Engineer: The target is a STAS domain-containing protein from Stutzerimonas: MSEVNKRTCVPLEGPLTIYTAADSKAALLPLIQPELELEFDLTLVDEVDCAGLQLLILAGREAKRLGGQLILTHHSPAVIAALELSGLGSVLGNPSANGQLAGEAS

The starting nanobody, numbered sequentially along its chain: QVQLQESGGGLVQAGGSLRLSCAASGNTSSIYALGWYRQAPGKEREFVAAITRNGFKIYADSVKGRFTISRDNAKNTVYLQMNSLKPEDTAVYYCASTDGKYWGQGTQVTVSS

Computed backbone of the complex, before any changes:
């Protein structure tokens, strides 16, 4: 049956770094489904580097390719710092103020 | 070749708790993440939770705050602590690698109201 108002929130916990990226990719990418609005809750993502950000970009592009969307919420201090260092805030969402727009790329 | 063996299922009243175990054996070095999936009669299989070798964890929103996934790497065992169980949690629970290559046989969890 078709689903209506399909949105899935997935709390994430732990590091997203070059050392964990292959494992994290293997756990995260299968969650992306056709026409799914998928939210990654980043509250407990306590370490992030460029490889981790690239994984999030990959996930977002895959969601869009399948007709859905990836939304990033509750950016932790580690994620905010990585976005500032990389300049990727506009691509992954800019959490510069409380309650900022979720991280749709557009 | 990898074998996944679930245990810990059973019958429990709503509000109760169960702890599932998934023991992995064989050539487990190729498994990046193990997860729990469940399937109720007449429904599609759905993701419940997953954990990577280094402890990165992912949950379905429907179990957030009620279920906790953990692992003991020395024993190649993943655990799912299920608290505050509801009748809608009734299903066969499968341990699987997140790439879908390896699946356990499943363990029945039944939550009575």
């Amino acid at each position: 049956m078709s689903e209506v108002n399909k949105r899935t929130c997935v709390p994430l916990e732990g590091p997203l770094t070059i050392y964990t990226a292959a494992d994290s990719k293997a756990a995260l990418l299968p969650l992306i489904q056709p026409e799914l609005e998928l939210e990654f809750d980043l509250t407990l993502v306590d370490e992030v580097d460029c490889a981790g950000l690239q994984l999030l970009i990959l996930a977002g592009r895959e969601a869009k390719r399948l007709g859905g969307q990836l939304i990033l919420t509750h950016h932790s201090p580690a994620v905010i710092a990585a976005l500032e260092l990389s300049g990727l805030g506009s691509v992954l969402g800019n959490p510069s103020a409380n309650g900022q727009l979720a991280g749709e790329a557009s | 070749q990898v074998q996944l063996q679930e245990s810990g299922g059973g019958l429990v009243q709503a509000g109760g708790s169960l702890r599932l175990s998934c023991a992995a054996s064989g050539n487990t070095s190729s498994i990046y993440a193990l997860g729990w999936y469940r399937q109720a009669p007449g429904k599609e299989r759905e993701f419940v939770a997953a954990i990577t070798r280094n402890g990165f964890k992912i949950y379905a929103d429907s179990v957030k705050g009620r279920f906790t996934i953990s692992r003991d790497n020395a024993k190649n065992t993943v655990y799912l602590q299920m608290n505050s169980l509801k009748p809608e949690d009734t299903a066969v629970y499968y341990c699987a690698s997140t790439d879908g290559k390896y699946w356990g046989q499943g363990t029945q969890v039944t939550v009575s109201s």

Analyst: All structures and binding effects here are computed predictions, not measurements.

Engineer: The first step pairs G55->A with F56->R in the binder's CDR2. G55 grazes target E13, while F56 rests against L12, E13, G14, L16, S24 and L28. Does the modelled complex tighten or loosen?

Analyst: It loosens, and no reliable pose emerges. Arginine's charge may suit that leucine-rich patch poorly, though either mutation could be responsible.

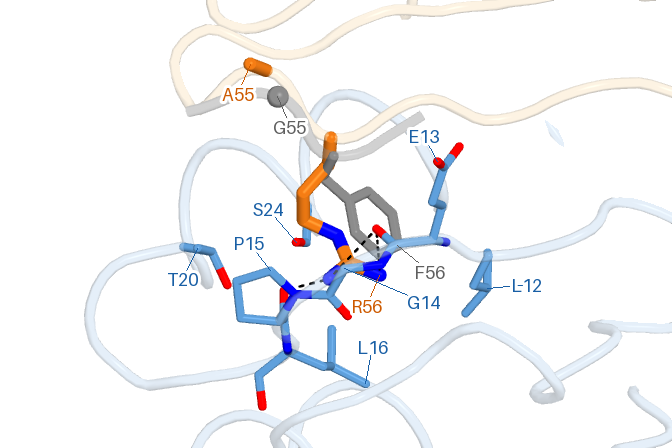
G55->A and F56->R near target L12, E13, L16 and S24, with old side chains gray, new ones orange and target residues blue. These views use one predicted model apiece and draw its polar contacts as dashes; some don't hold up in repeat predictions, and the text doesn't count them.

Engineer: Next come A33->L in CDR1 and Y59->E in CDR2. A33 touches target A27, and Y59 makes a backbone hydrogen bond with target P11. Do they reduce predicted affinity?

Analyst: Yes, predicted affinity falls, and the binder's placement is uncertain. Leucine may crowd the target's helix, but its effect can't be separated from glutamate's.

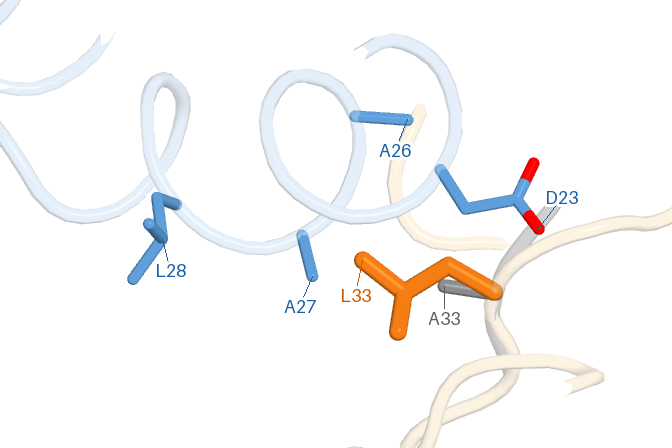
A33->L, laid onto the earlier pose, near target D23, A26, A27 and L28.

Engineer: Is Y59->S alone, at that backbone link to target P11, predicted to strengthen binding?

Analyst: Yes, it likely does, and it becomes the baseline. The backbone bond survives, so the ring seems dispensable. Binder K57 loses its salt bridge to target E13, and the contacts don't explain the gain.

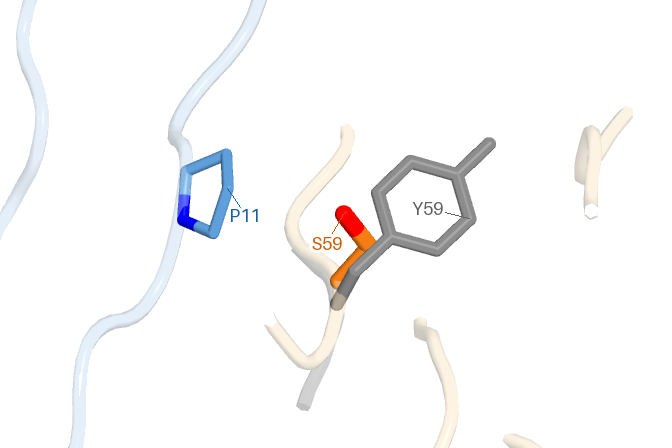
Y59->S beside target P11.

Engineer: Y32 in CDR1 lies against target D23 and A26. Does Y32->K tighten or loosen the modelled complex?

Analyst: It tightens it, so K32 joins the baseline. Lysine touches the same residues. Its positive charge may complement D23, although no salt bridge appears.

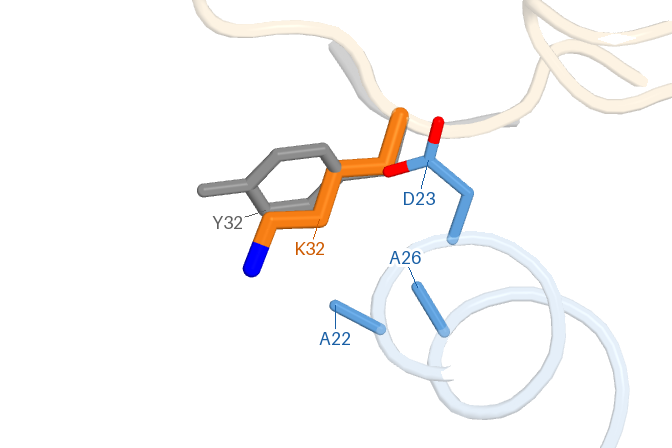
Y32->K near target A22, D23 and A26.

Engineer: F56 now contacts target L12, E13, G14, P15, L16, S24 and L28. Does F56->W reduce computed affinity?

Analyst: Yes, predicted affinity drops sharply, with no dependable pose. Tryptophan's double ring is probably too large for this site.

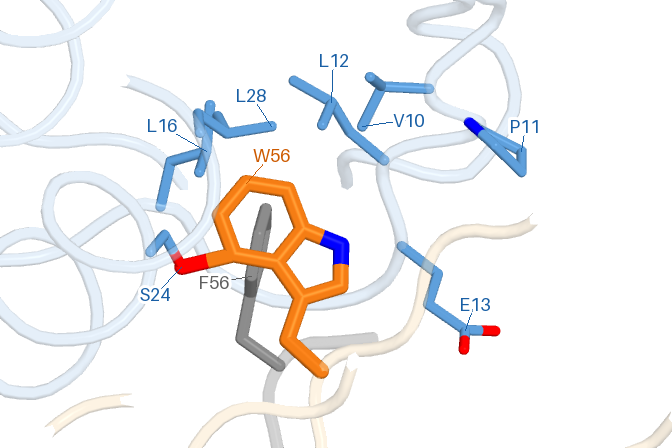
F56->W near target L12, E13, L16, S24 and L28.

Engineer: N54 in CDR2 touches target T20. Is N54->W expected to strengthen binding?

Analyst: No, it probably weakens it greatly. Tryptophan keeps T20 and adds a hydrogen bond to target D23, while binder F56 loses target G14. The bulk may strain the loop, outweighing the new bond.

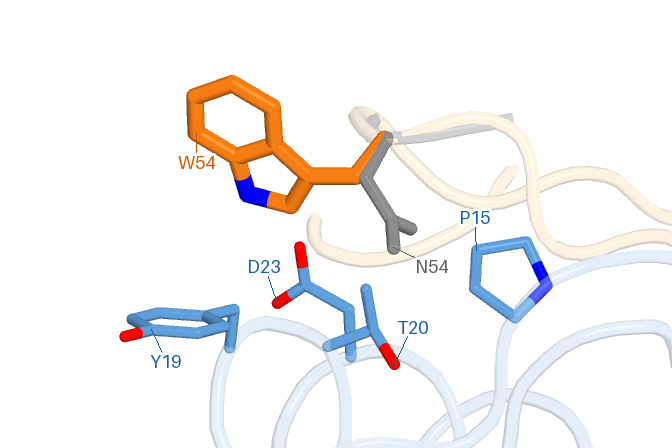
N54->W near target P15, Y19, T20 and D23.

Engineer: What about T52->I with N54->G? In CDR2, T52 touches target D23, and N54 touches T20. Is the modelled complex tighter or looser?

Analyst: Much tighter, and both enter the baseline. I52 spans target T20, D23 and S24, while G54 only brushes P15 and T20. Binder R53 gives up its salt bridge to D23, and F56 loses G14. Isoleucine's broader packing and glycine's flexibility could both contribute.

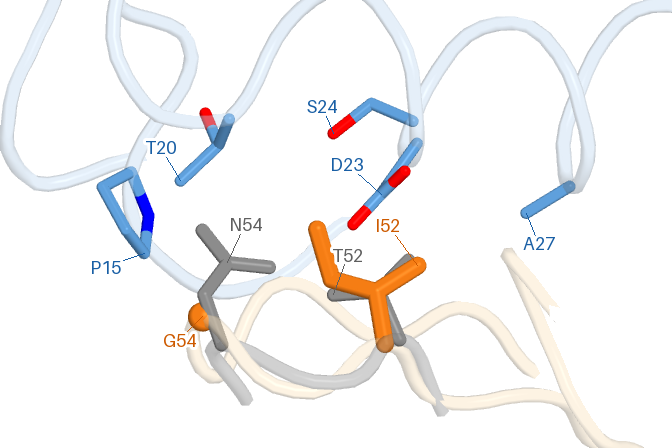
T52->I and N54->G near target P15, T20, D23 and S24.

Engineer: K32 sits against target D23 and A26, and G55 skims E13 and P15. Do K32->R and G55->R together reduce modelled affinity?

Analyst: Yes, predicted affinity falls steeply. R32 leaves A26 but forms a salt bridge with D23, as does binder R53, and R55 meets P15. However, binder A33, F56 and I58 lose target A27, L28 and V10 respectively. The salt bridges apparently don't repay that lost nonpolar packing.

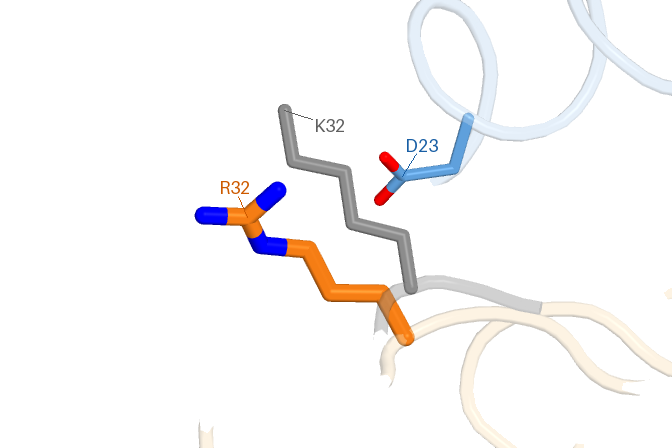
K32->R beside target D23, with the old binder laid onto the new pose.

Engineer: Now S59->G with T98->S. S59 holds the backbone bond to target P11. T98, in CDR3, hydrogen-bonds to target A26's backbone and contacts A27. Are these mutations predicted to strengthen binding?

Analyst: No, binding is predicted to weaken. G59 keeps its bond, but S98 loses its own and only skims A26, A27 and P30. Binder F56 also loses target P15. Threonine's methyl may help position its hydroxyl, though glycine could also loosen the strand.

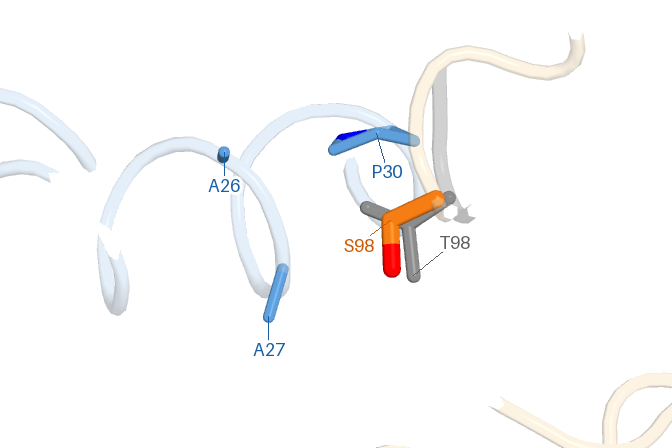
T98->S near target A26, A27 and P30.

Engineer: F56 covers target L12, P15, L16, S24 and L28, and S59 pairs with P11. Do F56->L and S59->W tighten or loosen the modelled complex?

Analyst: They loosen it. L56 reaches just G14, L16 and S24, while W59 keeps the backbone bond and leans on P11. Binder I58 loses target V10 and L31, and binder K64 swaps its salt bridge from D41 to E13. Thinner hydrophobic packing is a plausible cause.

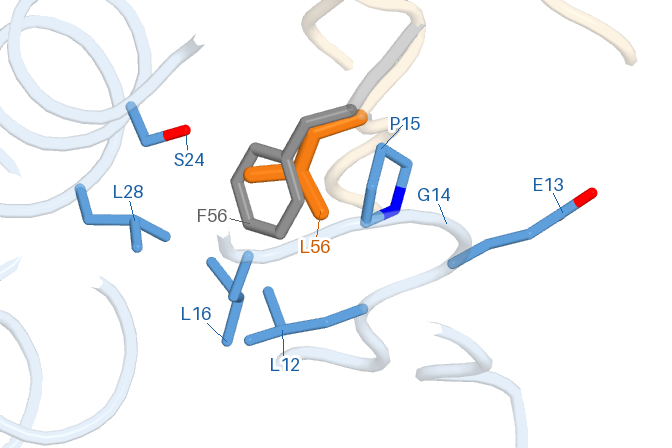
F56->L near target L12, G14, L16, S24 and L28.

Engineer: I58 in CDR2 nestles among target V10, L12, A27, L28 and L31, while T98 holds A26 and A27. Do I58->F and T98->N reduce computed affinity?

Analyst: Yes, substantially, in the prediction. Both keep their contacts, and binder K57 regains its E13 salt bridge, but A33 loses target A27 and F56 loses P15. Altered shapes may displace neighbours, though the contacts explain little of so large a drop.

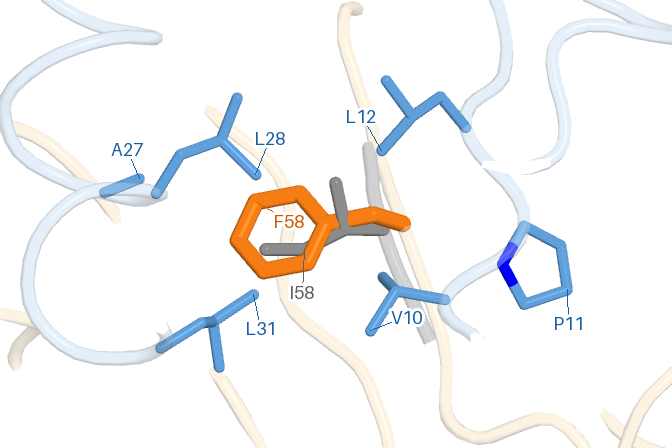
I58->F near target V10, L12, A27, L28 and L31.

Engineer: Is T98->L alone, at that link to target A26 and A27, expected to strengthen binding?

Analyst: No, binding is predicted to be far weaker, without a trustworthy pose. Leucine is bulkier and has no hydroxyl to offer A26's backbone, and either may matter.

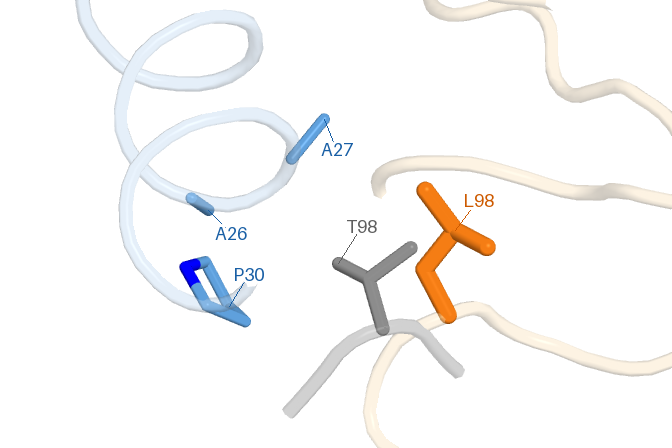
T98->L near target A26, A27 and P30.

Engineer: I52->T and S59->Y restore two starting residues. I52 covers target T20, D23 and S24, and S59 bonds to P11. Does the modelled complex tighten or loosen?

Analyst: It loosens considerably. T52 touches only D23, and Y59 keeps the backbone bond. Binder R53 recovers its salt bridge, but I58 loses target V10 and L31. This fits a role for isoleucine's wider reach, although undoing S59 may also cost something.

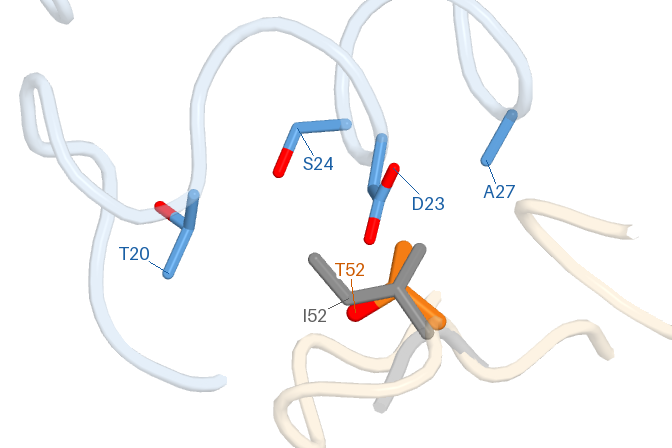
I52->T near target T20, D23, S24 and A27.

Engineer: F56->Y adds a hydroxyl to the ring facing target L12, P15, L16, S24 and L28. Does it reduce modelled affinity?

Analyst: Yes, predicted affinity drops heavily, and the pose is uncertain. The site may lack room or a hydrogen-bond partner for that hydroxyl.

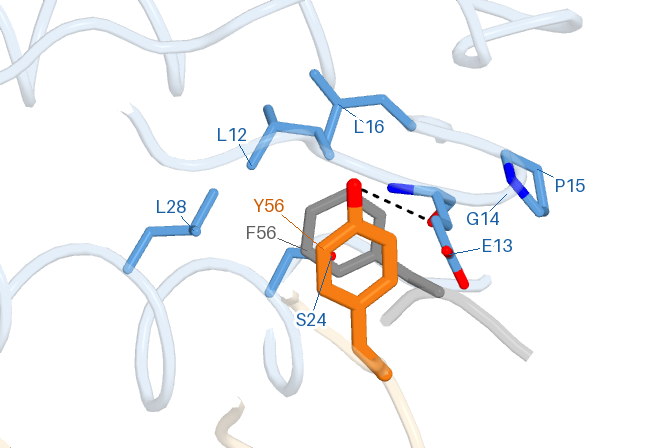
F56->Y near target L12, P15, L16, S24 and L28.

Engineer: Take I52->L with K57->F. I52 meets target T20, D23 and S24, while K57 in CDR2 lies against E13 and shares a backbone bond with it. Are they predicted to strengthen binding?

Analyst: No, they probably weaken it greatly, and no convincing pose results. Leucine branches differently, and phenylalanine removes a positive charge beside acidic E13. Either could be the cause.

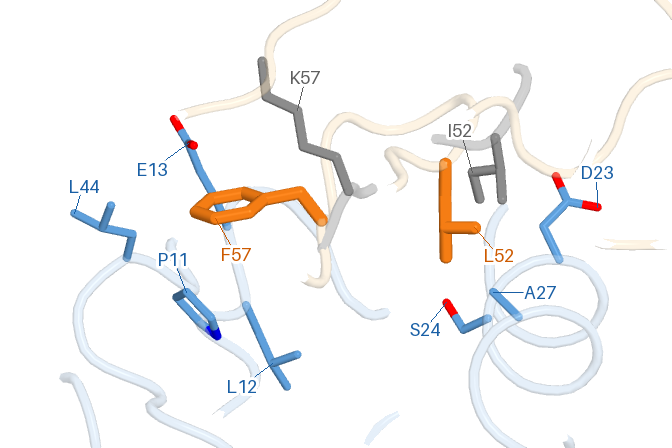
I52->L and K57->F near target L12, E13, D23 and S24.

Engineer: And F56->L by itself, replacing the ring against target L12, P15, L16, S24 and L28? Does the modelled complex tighten or loosen?

Analyst: It loosens markedly. L56 touches G14, L16, S24 and L28 but misses L12 and P15, while binder K32 picks up target A22. Being hydrophobic seems insufficient here, and phenylalanine's flat shape probably matters.

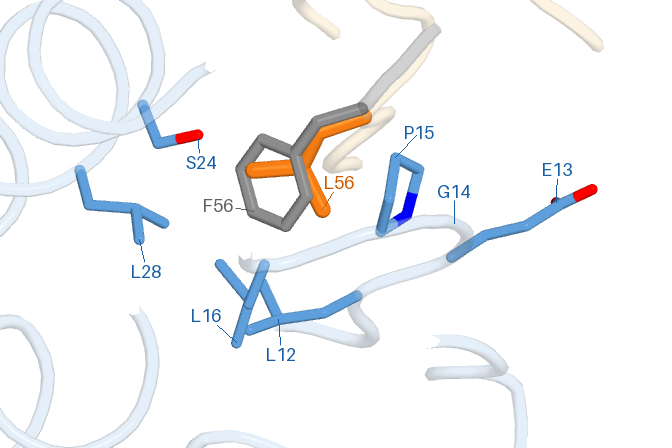
F56->L near target L12, P15, L16, S24 and L28.

Engineer: A33 rests on target A27. Does A33->W reduce computed affinity?

Analyst: Yes, predicted affinity falls sharply, with no reliable placement. As the earlier leucine variant hinted, there seems to be little space against this helix.

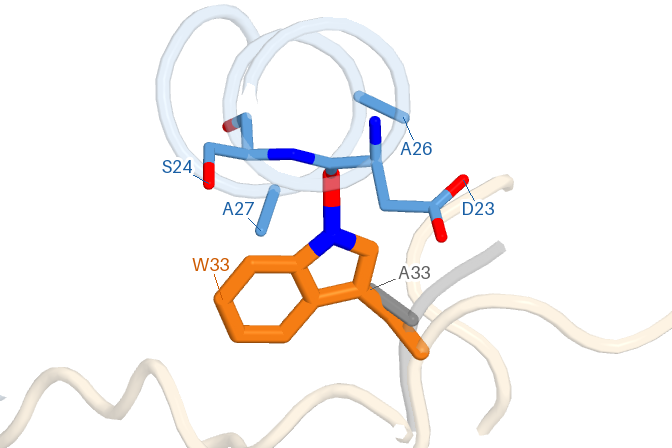
A33->W near target D23, S24, A26 and A27.

Engineer: Which design is best overall, and what does this target want?

Analyst: The best carries Y32->K, T52->I, N54->G and Y59->S. It has a confidently modelled interface and is predicted to bind far better than the start: QVQLQESGGGLVQAGGSLRLSCAASGNTSSIKALGWYRQAPGKEREFVAAIIRGGFKISADSVKGRFTISRDNAKNTVYLQMNSLKPEDTAVYYCASTDGKYWGQGTQVTVSS

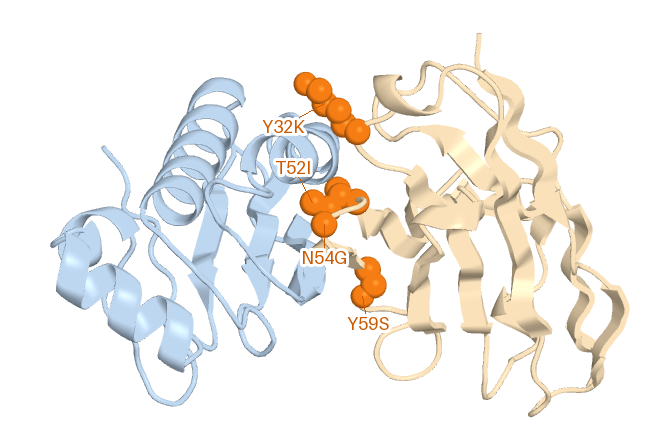
The final complex, with the target pale blue, the binder pale orange and side chains that differ from the start as orange spheres.

Analyst: The predictions favor closely fitted hydrophobic packing between the target's strand and helix. Binder F56 covers target L12, L16 and L28, and I58 sits among V10, L12, A27, L28 and L31, with framework F47 also on L31. Backbone bonds from binder K57, S59 and D61 to target E13, P11 and C9 line the strand, and binder K64 forms a salt bridge with target D41.

Along the helix, they favor binder lysine at 32 near D23, small alanine at 33, and threonine at 98 bonding to A26's backbone. They also favor serine over tyrosine at 59, and isoleucine at 52 paired with glycine at 54. They argue against bulk at 33, 54 or 98, against each replacement tried for F56, and against gaining salt bridges at the expense of nonpolar packing.